A tryptophan on one of the target's helices is the most distinctive residue of this site, with nonpolar side chains and several glutamates nearby. The target is a bacterial carboxymuconolactone decarboxylase-like domain-containing protein, and the binder is a nanobody.

Target sequence: MSTTAPIKYEREIPEILAQLGQVEAAVAGLGLAKPIYHLIKLRASQINGCAFCVKMHLREARADGESNDRLDRLVVWRHVADFSAAERAALAWTEALTTLDERTDYGALREALREHYSEPLIGAMSAAVAMINLWNRLQVSKH

Starting nanobody: DVQLQASGGGSVQAGGSLRLSCVASQNIENIYVMGWYRQVPGSQRERVALIIEGFLSYAGSVEGRFTISRDNAKNSIYLQMNNLKPEDSAVYYCRAQGRKSYWGQGTQVTVSS

Numbering runs sequentially along each chain, without an antibody scheme. All structures and binding changes here were computed, not observed in an experiment.

## Design 1

The complex bearing Y32F in CDR1 and E53F, G54L and S57N in CDR2 was predicted to be looser than the starting one. Binder Y32 had rested against target E24, A25 and A28, and binder E53 against target M56 and W135. Binder G54 had grazed the target, while S57 hydrogen-bonded to the backbone of target E10. The variant could not be placed reliably, and no single mutation could be blamed.

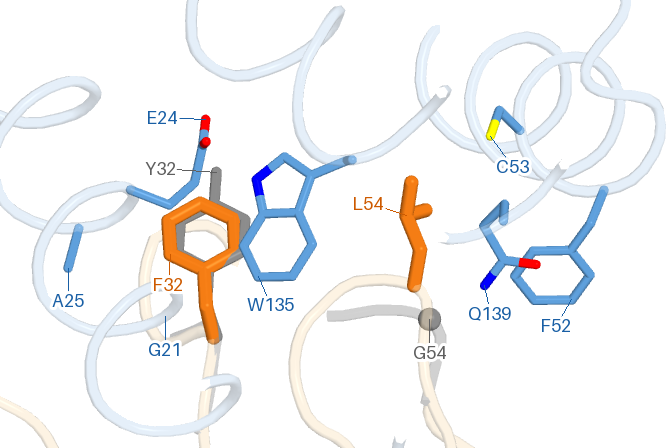
Y32F and G54L with target residues including E24, F52 and W135, with old side chains gray, new ones orange and target residues blue. Throughout, dashed lines are the polar contacts of just the one model drawn; only those that persist from model to model count as bonds in the text.

## Design 2

Predicted binding improved with L50R in CDR2. The leucine had made no stable contact, whereas arginine formed a salt bridge with target E15 and a hydrogen bond to the backbone of target P14. Its length and positive charge probably suited this acidic spot. Binder S57 lost its hydrogen bond, but E29 and N30 settled against target K34 and A28. This became the working design.

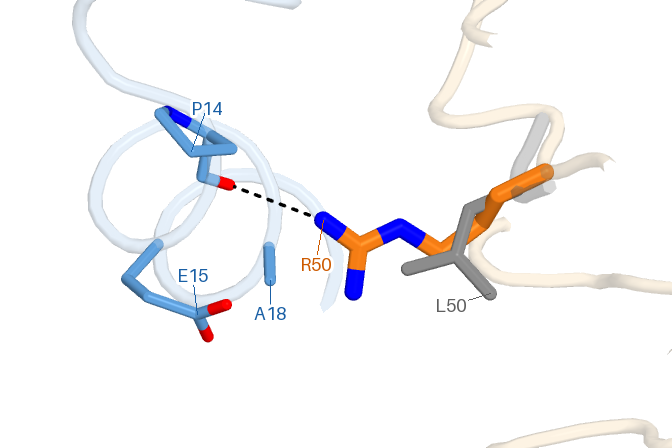
L50R with target P14, E15 and A18.

## Design 3

For E29D, I52A, F55L and Q97M, spread over all three CDRs, computed affinity declined steeply, and no trustworthy pose emerged. Binder E29 had paired with target K34, and Q97 had made a backbone hydrogen bond with target Q22. Binder I52 had covered target L17 and A18, while F55 lay among target Y9, L17, W135, L138 and Q139. Shrinking both hydrophobic side chains may have hollowed out the interface, though neither change was isolated.

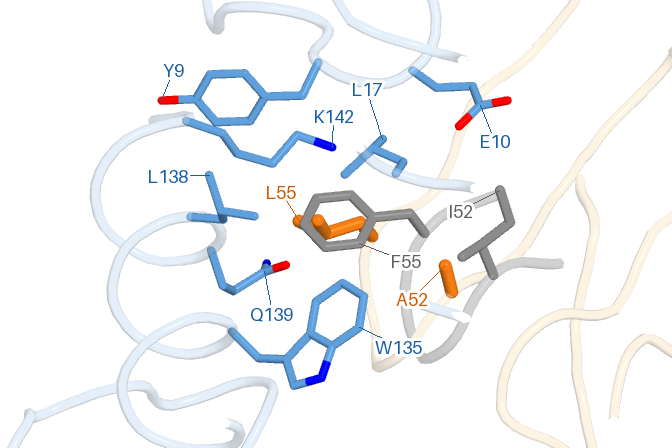
F55L and I52A with target residues including Y9, L17, W135 and L138.

## Design 4

Together, E29Q in CDR1 and I52V in CDR2 improved modelled binding. Glutamine gave up the salt bridge to target K34 but still touched it, and replaced a repulsion from target D64 with a hydrogen bond. Valine kept target L17 and let go of A18. Either mutation could have supplied the gain, and both entered the working design.

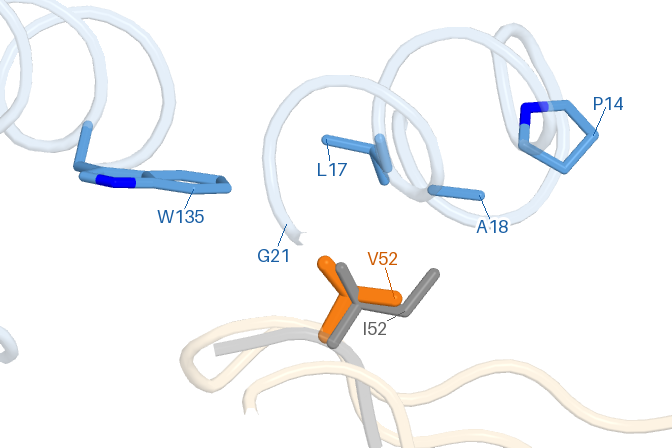
I52V with target residues including L17, A18 and W135.

## Design 5

Here V52H in CDR2 sharply lowered predicted binding. Valine had sat against target L17, and the histidine variant had no dependable pose. The larger, more polar ring presumably fitted poorly with the loop as it then stood.

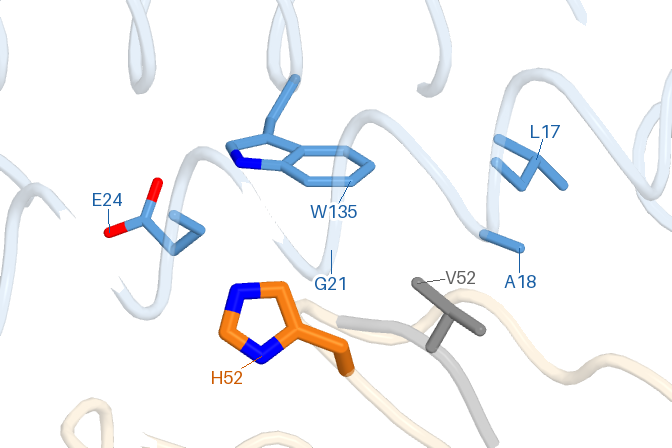
V52H with target residues including L17, G21 and W135.

## Design 6

The bottom line on Y32L in CDR1 was much poorer predicted binding. Tyrosine had lain along target G21, E24, A25 and A28, and with leucine the binder's position became uncertain. A branched side chain may have been unable to cover that shallow helix face as the flat ring had.

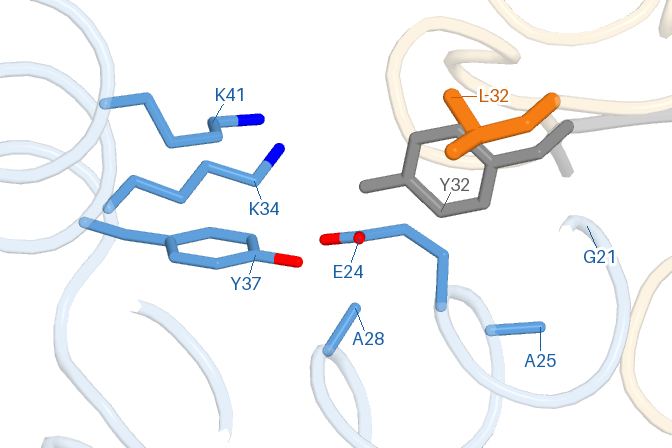
Y32L with target residues including G21, E24, A25 and A28.

## Design 7

With G54Y in CDR2 and R99V in CDR3, the predicted complex was about as tight as the working design's. Glycine had only brushed target F52, M56 and Q139. Tyrosine pressed against those plus C53, H57 and W135, and hydrogen-bonded to H57. Valine skimmed target A25, where arginine had held nothing steadily. Binder F55 lost target Q139, and the backbone bond to target Q22 passed from binder Q97 to G98. The pair was not kept.

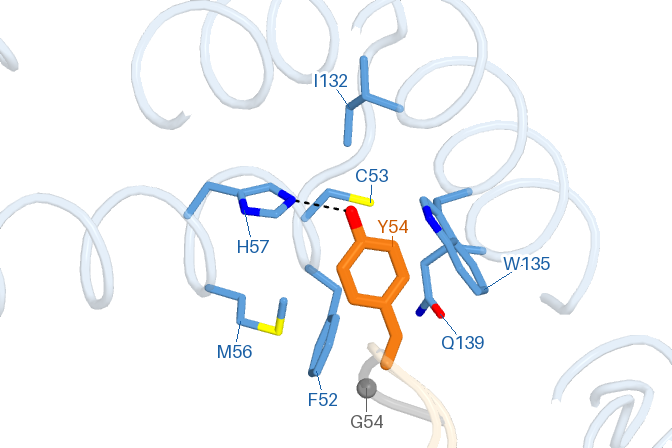
G54Y with target residues including F52, M56, H57 and W135.

## Design 8

Computed binding worsened greatly with R50L and F55I, both in CDR2. These removed the arginine that bonded to target P14's backbone and the ring beside target L17 and W135, leaving no credible pose. The first mutation undid the favorable change of design 2, so phenylalanine's share of the loss was unclear.

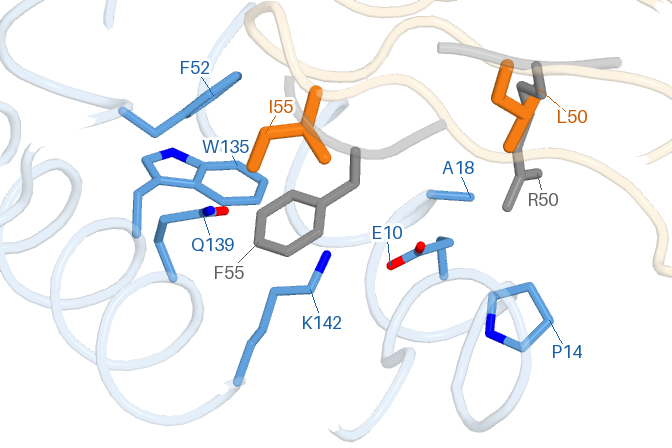
F55I and R50L with target residues including P14, A18 and W135.

## Design 9

For G54Y alone, predicted affinity did not depart from the working design's, and the mutation was set aside. The CDR2 tyrosine again filled the space around target F52, M56 and W135 and bonded to H57, while binder F55 again lost target Q139. The contacts did not explain why so much new packing brought no gain. Comparison with design 7 suggested that R99V had added little there.

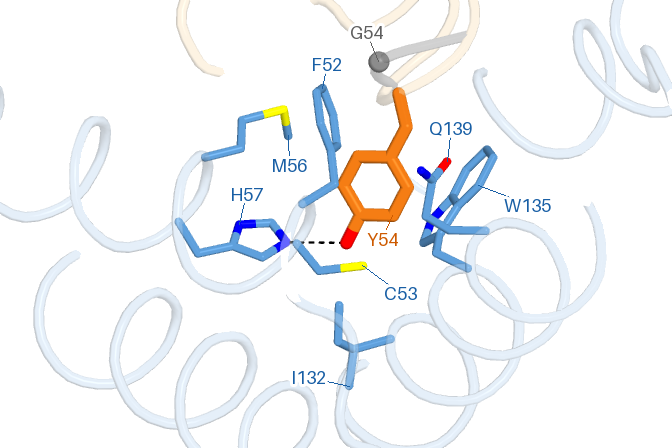
G54Y with target residues including C53, H57, W135 and Q139.

## Design 10

Q97M in CDR3 did essentially nothing to modelled binding and was not kept. Methionine only grazed target Q22, but binder G98 took over glutamine's backbone hydrogen bond, and framework R47 gained a salt bridge to target E15. These may have offset the loss.

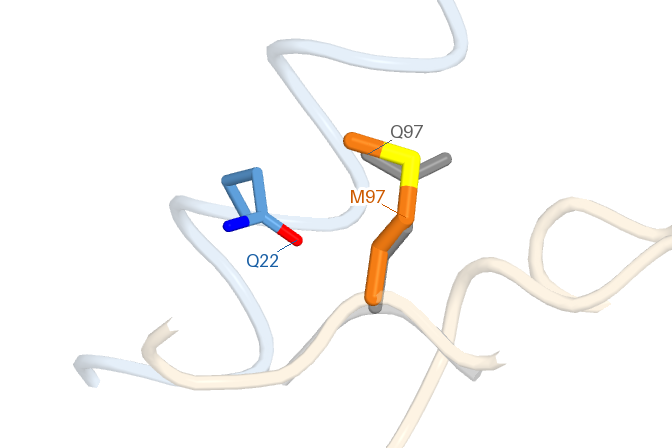
Q97M with target Q22.

## Design 11

Here V33H in CDR1 and R50I in CDR2 lowered predicted binding by a wide margin. Valine had fitted against target G21, and arginine had bonded to the backbone of target P14. The variant could not be positioned with confidence. Histidine may have crowded the helix, and isoleucine has no side-chain hydrogen-bond donor, but their effects were not separated.

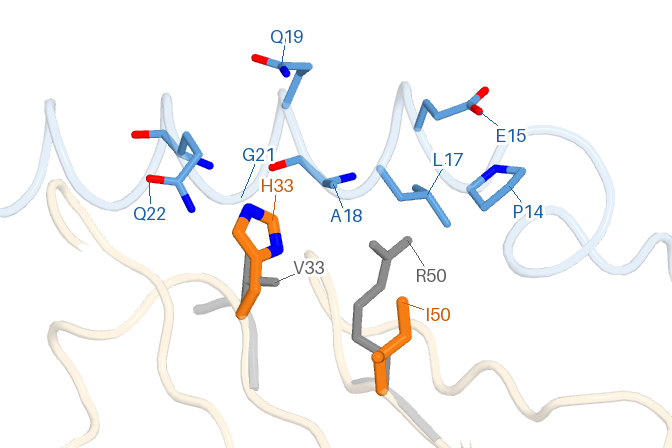
V33H and R50I laid onto the working design's pose, with target residues including P14, E15 and G21.

## Design 12

The predicted result of V52I and G54A in CDR2 was far poorer binding. Isoleucine added target A18 to valine's contact with L17, and alanine met target F52 and M56 more firmly than glycine had. Binder E53, however, came away from target M56. The extra bulk may have strained the loop, though these modest contact changes hardly accounted for so large a drop.

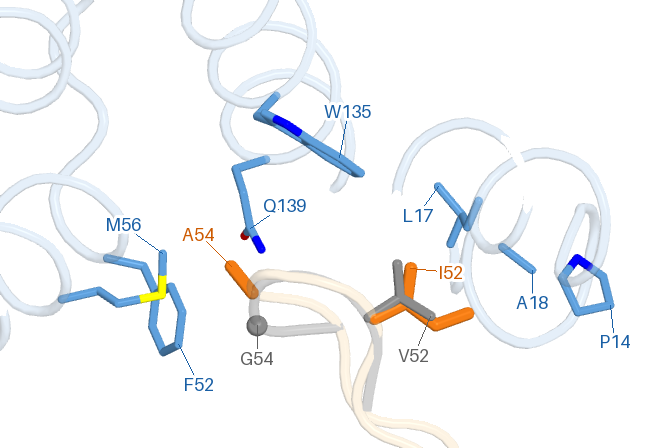
V52I and G54A with target residues including L17, A18, F52 and M56.

## Design 13

The complex bearing V52I and G54S was predicted to be looser than the working design's. Isoleucine again reached target L17 and A18, while serine touched target F52, M56 and Q139 and hydrogen-bonded to Q139. Binder E53 lost target M56, and R50 lost its bond to target P14. The decline was smaller than with alanine, perhaps because serine's hydrogen bonding partly compensated.

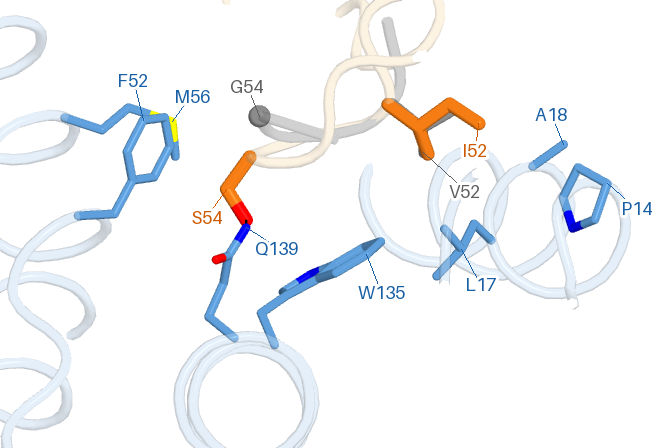
V52I and G54S with target residues including L17, M56 and Q139.

## Design 14

Modelled binding worsened with S57L in CDR2. Serine had touched target E10, and leucine extended to P14 and L17 as well. Binder R47 and R50 gained salt bridges to target E15, but binder E53 moved near the like-charged target E24. In CDR1, Q29, N30 and Y32 lost target K34, A28 and G21, respectively. The larger side chain seemed to tilt the binder, gaining at one edge and losing at the other.

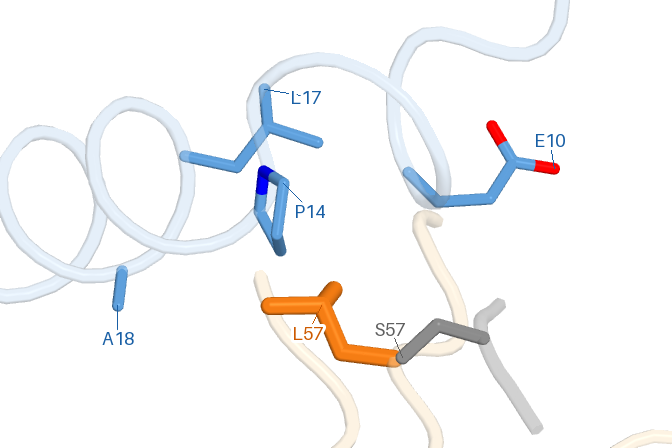
S57L with target E10, P14, L17 and A18.

## Design 15

Combining Q29E, V52H, G54Y and R99V across the three CDRs improved computed affinity, giving a new working design. The pose shifted. Histidine met target G21 and W135 in place of valine's L17, tyrosine occupied its earlier niche and bonded to target H57, and V99 reached target A26. Binder R50 gained target A18 and a salt bridge to E15.

Meanwhile, binder E29 lost glutamine's contacts with target K34 and D64, N30 and Y32 shed contacts, and E53 approached target E24. V52H had been strongly unfavorable alone, and G54Y with R99V neutral, so the benefit apparently depended on the combination and its altered pose.

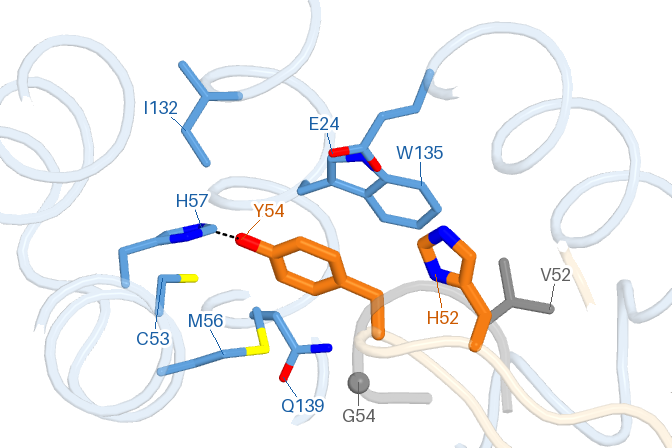
G54Y and V52H with target residues including M56, H57 and W135.

## Design 16

The L56I variant improved predicted binding and was kept. Leucine and isoleucine alike only grazed target E10, so contacts offered no explanation. The beta-branched side chain may have steadied CDR2.

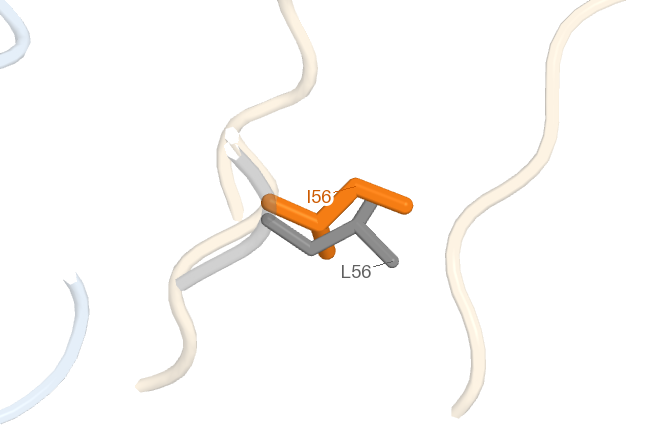
L56I, with no target residue close enough to be drawn.

## What the predictions favored

Design 16 was the best overall, with a confidently modelled interface and far better predicted binding than the start. It carried L50R, V52H (originally isoleucine), G54Y, L56I and R99V, with position 29 back to glutamate.

Final nanobody: DVQLQASGGGSVQAGGSLRLSCVASQNIENIYVMGWYRQVPGSQRERVARIHEYFISYAGSVEGRFTISRDNAKNSIYLQMNNLKPEDSAVYYCRAQGVKSYWGQGTQVTVSS

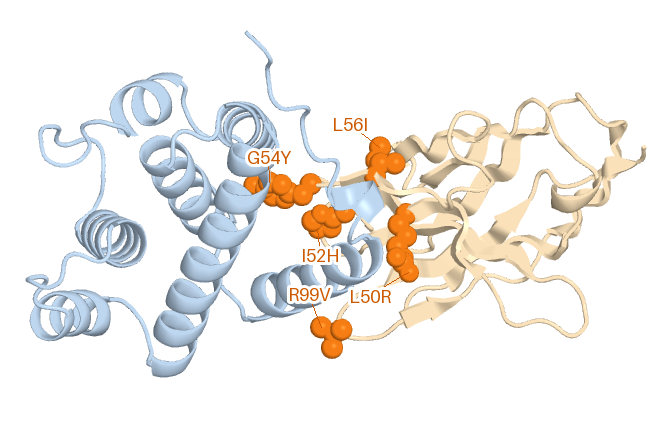
The final complex, with the target pale blue, the binder pale orange and side chains that differ from the start as orange spheres.

The predictions favored rings in CDR2 around target W135: binder F55, which also covered target L17, and H52 and Y54, which paid off only in combination. Positive charge suited target E15, supplied by binder R50 and framework R47, while framework E63 paired with target R11. Small side chains served at binder V33, against target G21, and S57, against target E10. In CDR3, V99 met target A26 and Q97 bonded to target Q22, although methionine at 97 had been tolerated.

The predictions argued against leucine at binder 32 or 57, histidine at 52 on its own, and isoleucine at 52 paired with alanine or serine at 54. Every design that replaced binder F55 or R50 also fared much worse, though always alongside other mutations. Added contacts alone were a poor guide, and CDR2 mutations were best judged together.